Editing a minibinder against the Veg protein

The starting design is a 68-residue minibinder that rests two helices against the strands and a neighbouring loop of its target, the Veg protein from the Terrabacteria group.

Target sequence: MLVIPAKDHYNTESIKNALKPHLGKIVKIKYNLGRNKFETYEAKIIKMYNCVFLIELTENKNIKSFSYADIITKTIKIYE

Starting binder sequence: SIIEAFVILIEIVMEKIKNQKLKEKTLRRINRTLNYVSDNDDKLSSAEKIFLLMKSIKMVMKALEEDQ

Structure prediction before any mutation:
Amino acid sequence: MLVIPAKDHYNTESIKNALKPHLGKIVKIKYNLGRNKFETYEAKIIKMYNCVFLIELTENKNIKSFSYADIITKTIKIYE
Amino acid sequence: SIIEAFVILIEIVMEKIKNQKLKEKTLRRINRTLNYVSDNDDKLSSAEKIFLLMKSIKMVMKALEEDQ
Repeated sequence: MLVIPAKDHYNTESIKNALKPHLGKIVKIKYNLGRNKFETYEAKIIKMYNCVFLIELTENKNIKSFSYADIITKTIKIYE
Repeated sequence: SIIEAFVILIEIVMEKIKNQKLKEKTLRRINRTLNYVSDNDDKLSSAEKIFLLMKSIKMVMKALEEDQ
């Protein structure tokens, strides 16, 4: 279910390699709001750059930018 | 989109920064700004959007200067 397996959460290159096959695909993103609260988005991964990637929310077409470091810190998790 | 254009510029400068902790700190600040612009696209004037996006460029340029 996780797009990036736990073994790949330690560095940017491993995360990029795990995420790359999902480029152009719709994924579920779980955002950690703190205090055991989470927000979930359904979004398409539309672009991957060296440090950041862009998603497009399916609901409203808003574009959000996240870094691969956000996956390392567990600020976000990505599920298929 | 205008967000994508600024992300491309930010990435070019970010590639020159070698300190990884500084890079990560700077990216968090930049992403907060970019996401604010995107989330408020219908509320912000073009001038306000450009002002905020230029602040993101200033953030990455300052980080590069600190990295020197």

Every structure and binding effect described here is computed, and none is measured.

On the binder's first helix, Glu4 forms a salt bridge with target Lys47, while Val7 and Ile8 lie against target Tyr49. Binder Glu11 hydrogen-bonds to the target backbone at Asn50, Cys51 and Val52, where the loop runs into a strand. The second helix follows another strand: binder Asn31 and Asn35 hydrogen-bond to target Ser65, binder Ser38 bonds to the backbone of target Ile63, and binder Asp39 pairs with target Lys64. Each mutant is compared with its parent, the best design so far.

The first mutant carries Glu11→Tyr, and predicted affinity falls far below the parent's. No reliable bound arrangement emerges. A bulky aromatic ring probably cannot reproduce the carboxylate's hydrogen bonds to the target backbone.

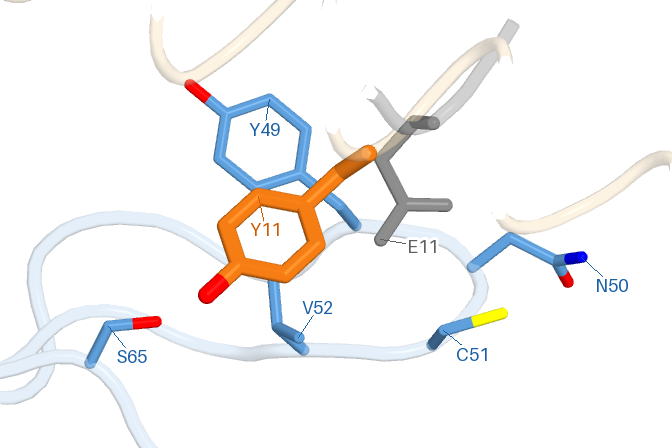
Glu11→Tyr is laid onto the parent's pose near target Tyr49, Asn50, Cys51 and Val52, with the old side chain gray, the new one orange and target residues blue. Throughout, dashed lines are the polar contacts of just the one model drawn; the text follows the consensus of the predictions, so the two can differ.

With Glu15→Asp, predicted binding holds steady. Glu15, on the first helix, only grazes target Asn50, whereas aspartate hydrogen-bonds to it. The new bond brings no clear benefit, so the parent stays.

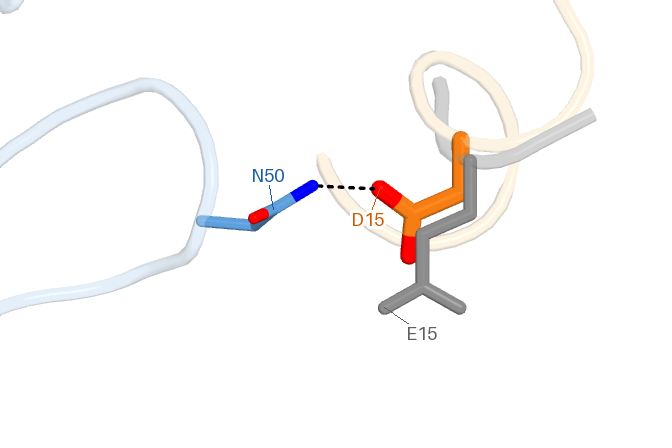
Glu15→Asp is shown beside target Asn50.

A mutant carrying Glu24→Ile and Asn31→Tyr is predicted to underperform the parent badly. In the parent's second helix, Glu24 rests on target Ala69, and Asn31 meets target Ser65 and Phe66. The mutant cannot be placed with confidence. Tyrosine may crowd the strand, but the effects of the two edits cannot be separated.

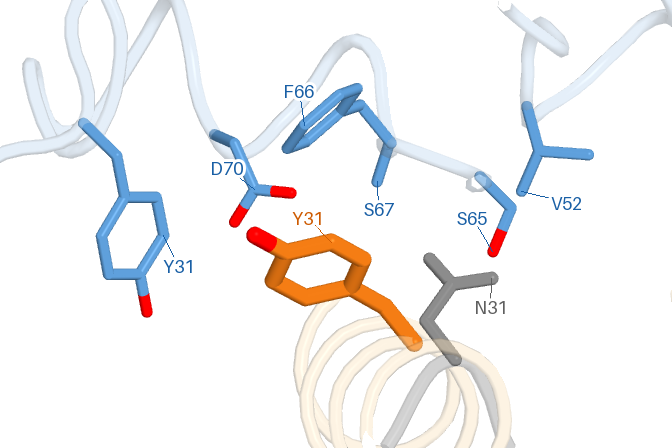
Asn31→Tyr is shown with the target's Val52, Ser65, Phe66, Ser67 and Asp70.

For Glu11→Asp, computed binding improves. The shorter acid keeps the backbone hydrogen bonds to target Asn50, Cys51 and Val52. Meanwhile, binder Val7 reaches target Leu54, and binder Glu15 gains a hydrogen bond to target Asn50. Holding the same backbone with a shorter side chain may let the helix settle closer. This mutant becomes the parent.

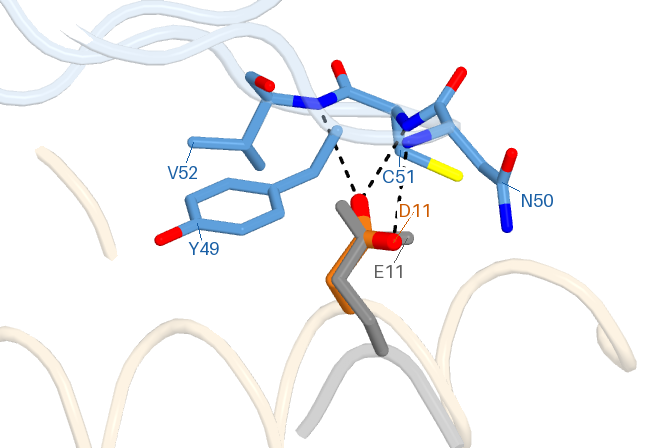
Glu11→Asp is shown with target Tyr49, Asn50, Cys51 and Val52.

After Glu15→Asp and Ile17→Val together, the complex is expected to form more readily. Asp15 keeps the hydrogen bond to target Asn50 and adds contact with target Cys51, which binder Leu27 gives up. Position 17, in a binder loop, has no lasting target contact before or after. Asp15 made little difference alongside Glu11, so the gain could reflect its pairing with Asp11, the valine, or both. Both edits carry forward.

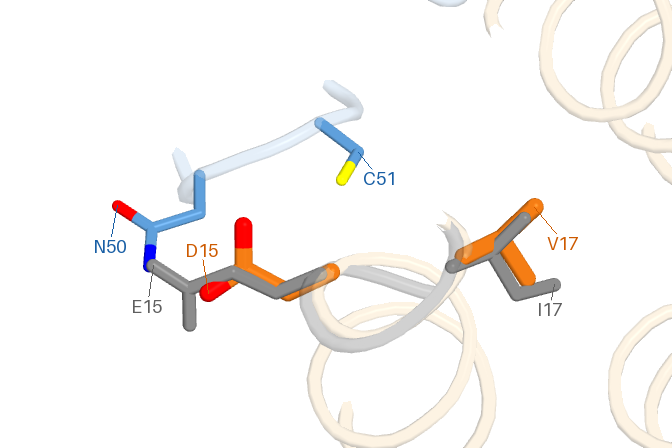
The mutant with Glu15→Asp and Ile17→Val is shown near target Asn50 and Cys51.

Should Asp15→Asn be made, recognition of the target is predicted to deteriorate sharply. Aspartate sits against target Asn50 and Cys51, but the amide version finds no convincing placement. Because the side chains are nearly the same size, the lost charge or altered hydrogen bonding is a plausible cause.

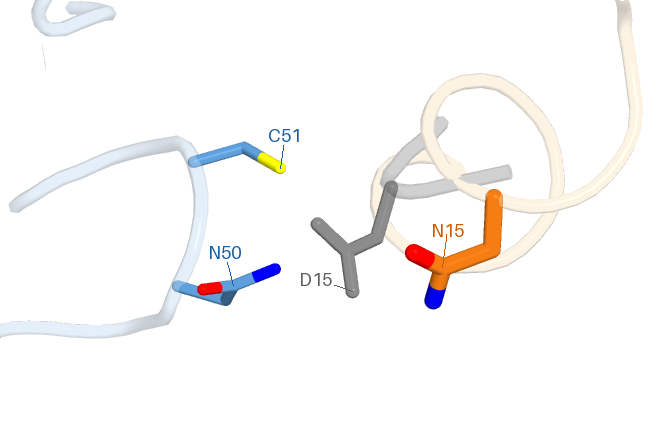
Asp15→Asn is shown beside target Asn50 and Cys51.

The next mutant has Asp11→Thr, and its modelled affinity decreases. Threonine still touches target Tyr49 but loses the backbone hydrogen bonds along Asn50, Cys51 and Val52. Binder Glu4 also loses a hydrogen bond to target Tyr49, and target Cys51 trades binder Asp15 for Leu27. A short, branched side chain with a hydroxyl seems a poor substitute for a carboxylate, which is well suited to accepting bonds from backbone NH groups.

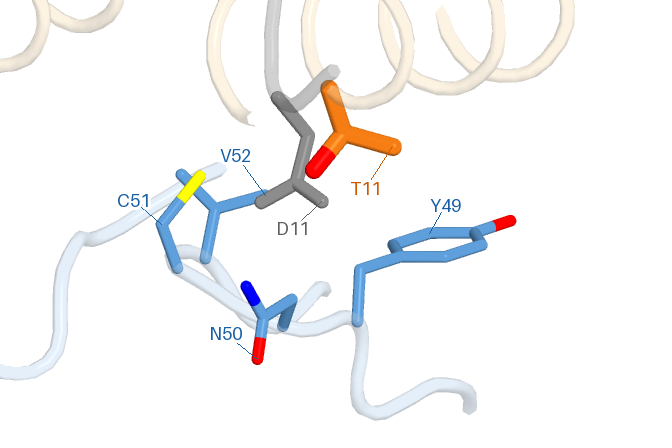
Asp11→Thr is shown with target Tyr49, Asn50, Cys51 and Val52.

With Asn31→Gln, predicted binding deteriorates. Glutamine stays against target Phe66 but loses the hydrogen bond to target Ser65. The amide is unchanged, so the extra methylene probably carries it out of position.

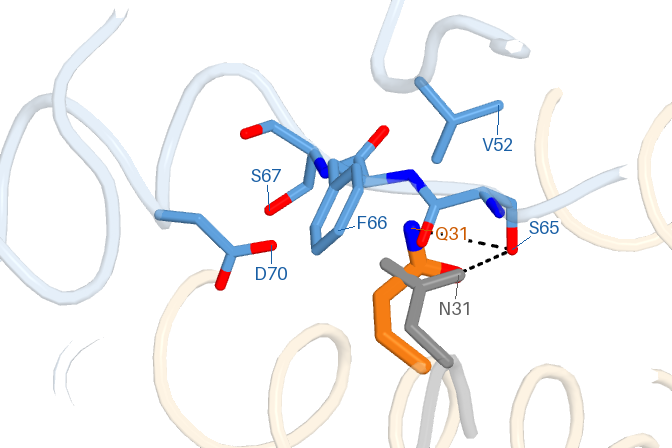
Asn31→Gln is shown near target Ser65, Phe66 and Ser67.

The binder carrying Asn31→Val is expected to fall far short of the parent. It yields no trustworthy complex to inspect. Valine cannot replace asparagine's side-chain hydrogen bond to target Ser65, and its branched shape may also fit poorly against the strand.

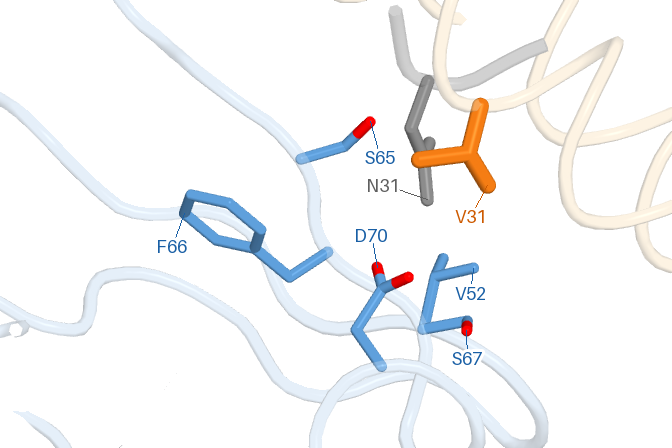
Asn31→Val is shown near target Ser65, Phe66 and Ser67.

As for Leu27→Tyr, computed binding suffers greatly. Leucine, on the second helix, rests on target Ser67, while tyrosine lies against target Cys51 and Val52 instead. Binder Asp11 loses its bond to the backbone of target Val52, and binder Asp15 no longer nestles against the loop. The larger ring appears to disturb the first helix's grip.

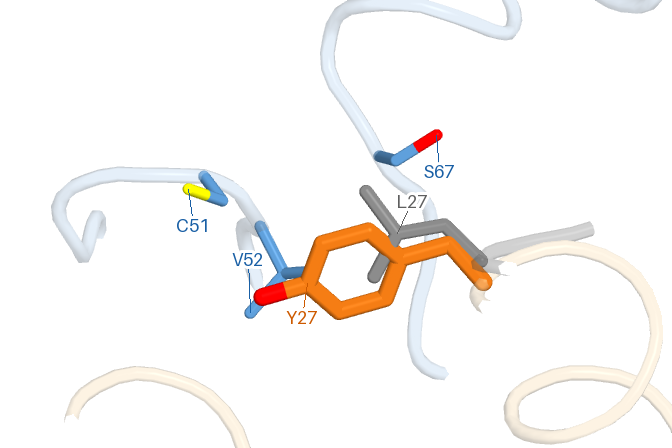
Leu27→Tyr is shown with target Cys51, Val52 and Ser67.

Upon Asn31→His, the complex is predicted to form far less readily. Histidine keeps the hydrogen bond to target Ser65, adds one to the backbone of target Ser67, and touches target Val52. These richer contacts do not explain the loss. Accommodating the ring may carry a cost, which would fit a site that prefers asparagine's size and polarity together.

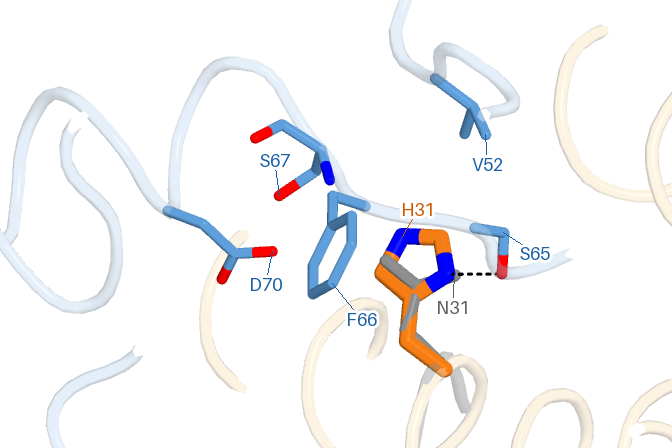
Asn31→His is shown with target Val52, Ser65, Phe66 and Ser67.

If Glu4→Gln is made, modelled recognition continues about unaltered. Glutamine remains against target Leu54 but gives up the salt bridge to target Lys47 and the hydrogen bond to target Tyr49. Those polar contacts seem to add little, perhaps because water competes for them. The parent keeps Glu4.

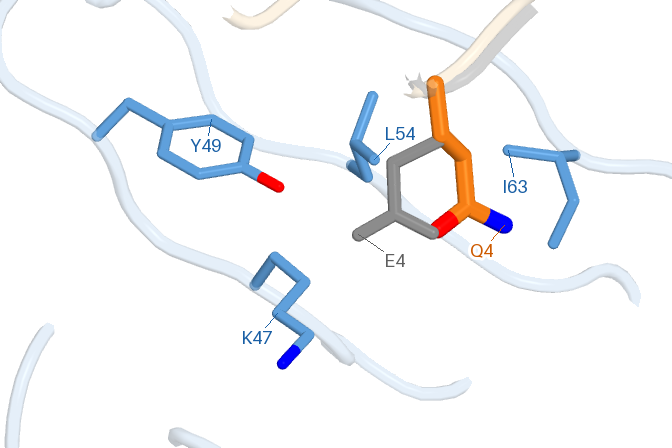
Glu4→Gln is shown with target Lys47, Tyr49 and Leu54.

Another mutant combines Val7→Lys with Lys23→Gln, and predicted affinity drops steeply. In the parent, Val7 sits against target Tyr49 and Leu54, while Lys23 on the second helix only brushes target Cys51. The mutant has no dependable bound position. Putting a positive charge on a hydrophobic patch near target Lys47 could be costly, though neither edit is tested alone.

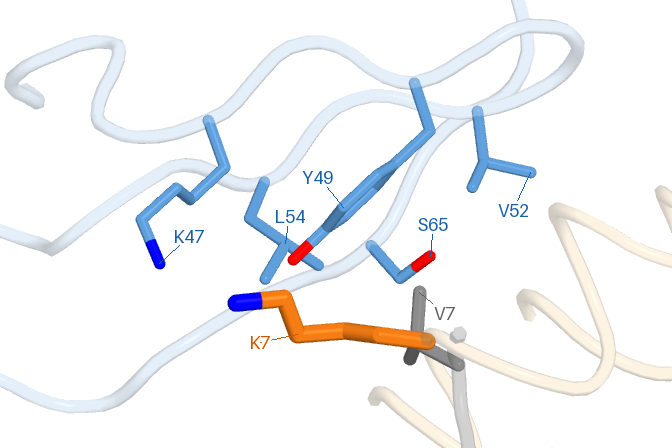
Val7→Lys is laid onto the parent's pose near target Lys47, Tyr49 and Leu54.

With Asp39→Ser, predicted binding stays about level. The salt bridge to target Lys64 disappears, leaving serine in only glancing contact with target Asn62 and Lys64. This charge pair looks dispensable, but removing it gains nothing, and Asp39 stays.

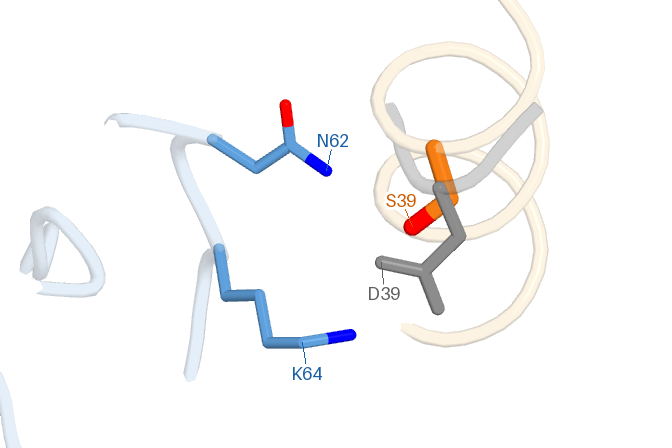
Asp39→Ser is shown beside target Asn62 and Lys64.

The mutant carrying Glu24→Ala is predicted to outperform the parent. Glutamate leans on target Ala69, which alanine scarcely reaches, so the contacts do not account for the gain. Alanine favors helices, and it may also spare the binder an unpaired charge beside the target. The edit is kept.

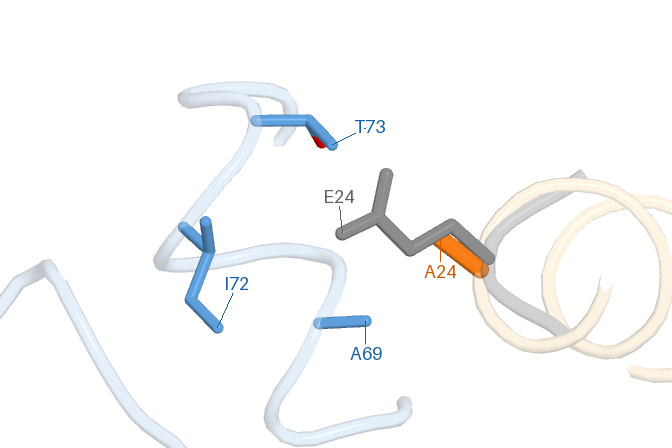
Glu24→Ala is shown with target Ala69, Ile72 and Thr73.

For Lys25→Arg, computed binding is essentially unaffected. Neither side chain makes sustained contact with the target from this spot on the second helix, and both are positive, which probably explains the indifference. Lys25 remains.

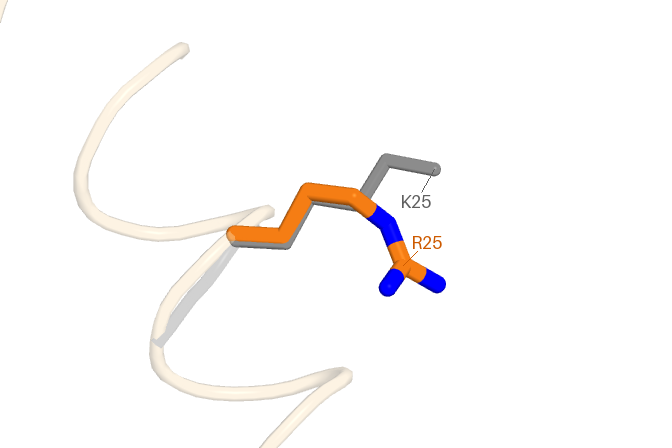
Lys25→Arg is shown with no target residue close enough to draw.

The best design overall carries Glu11→Asp, Glu15→Asp, Ile17→Val and Glu24→Ala. It is predicted to bind far better than the starting design, and its interface is modelled with confidence.

Final binder sequence: SIIEAFVILIDIVMDKVKNQKLKAKTLRRINRTLNYVSDNDDKLSSAEKIFLLMKSIKMVMKALEEDQ

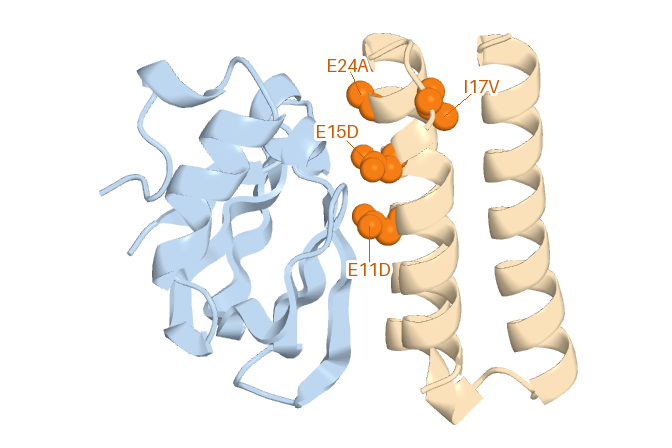
The whole final complex is shown with the target pale blue, the binder pale orange and the side chains that differ from the start as orange spheres.

The predictions favor a binder that meets the target's Asn50 and Cys51 loop with short acids. Binder position 11 does best with aspartate bonded to the backbone, and position 15 fares much better with an acid than with asparagine. Against target Ser65 and Phe66, binder position 31 prefers asparagine to a longer amide, a branched hydrophobe or a ring.

Around those anchors, the favored binder keeps Val7 on target Tyr49 and Leu54, Leu27 on target Ser67, and a small alanine at position 24. Binder Ile8, Asn35 and Ser38 also hold their contacts, though no edit tests them, and the salt bridge at either position 4 or 39 can go with little predicted cost. The predictions argue against tyrosine at binder positions 11 and 27, against removing either acid at the loop and, less certainly, against lysine at position 7.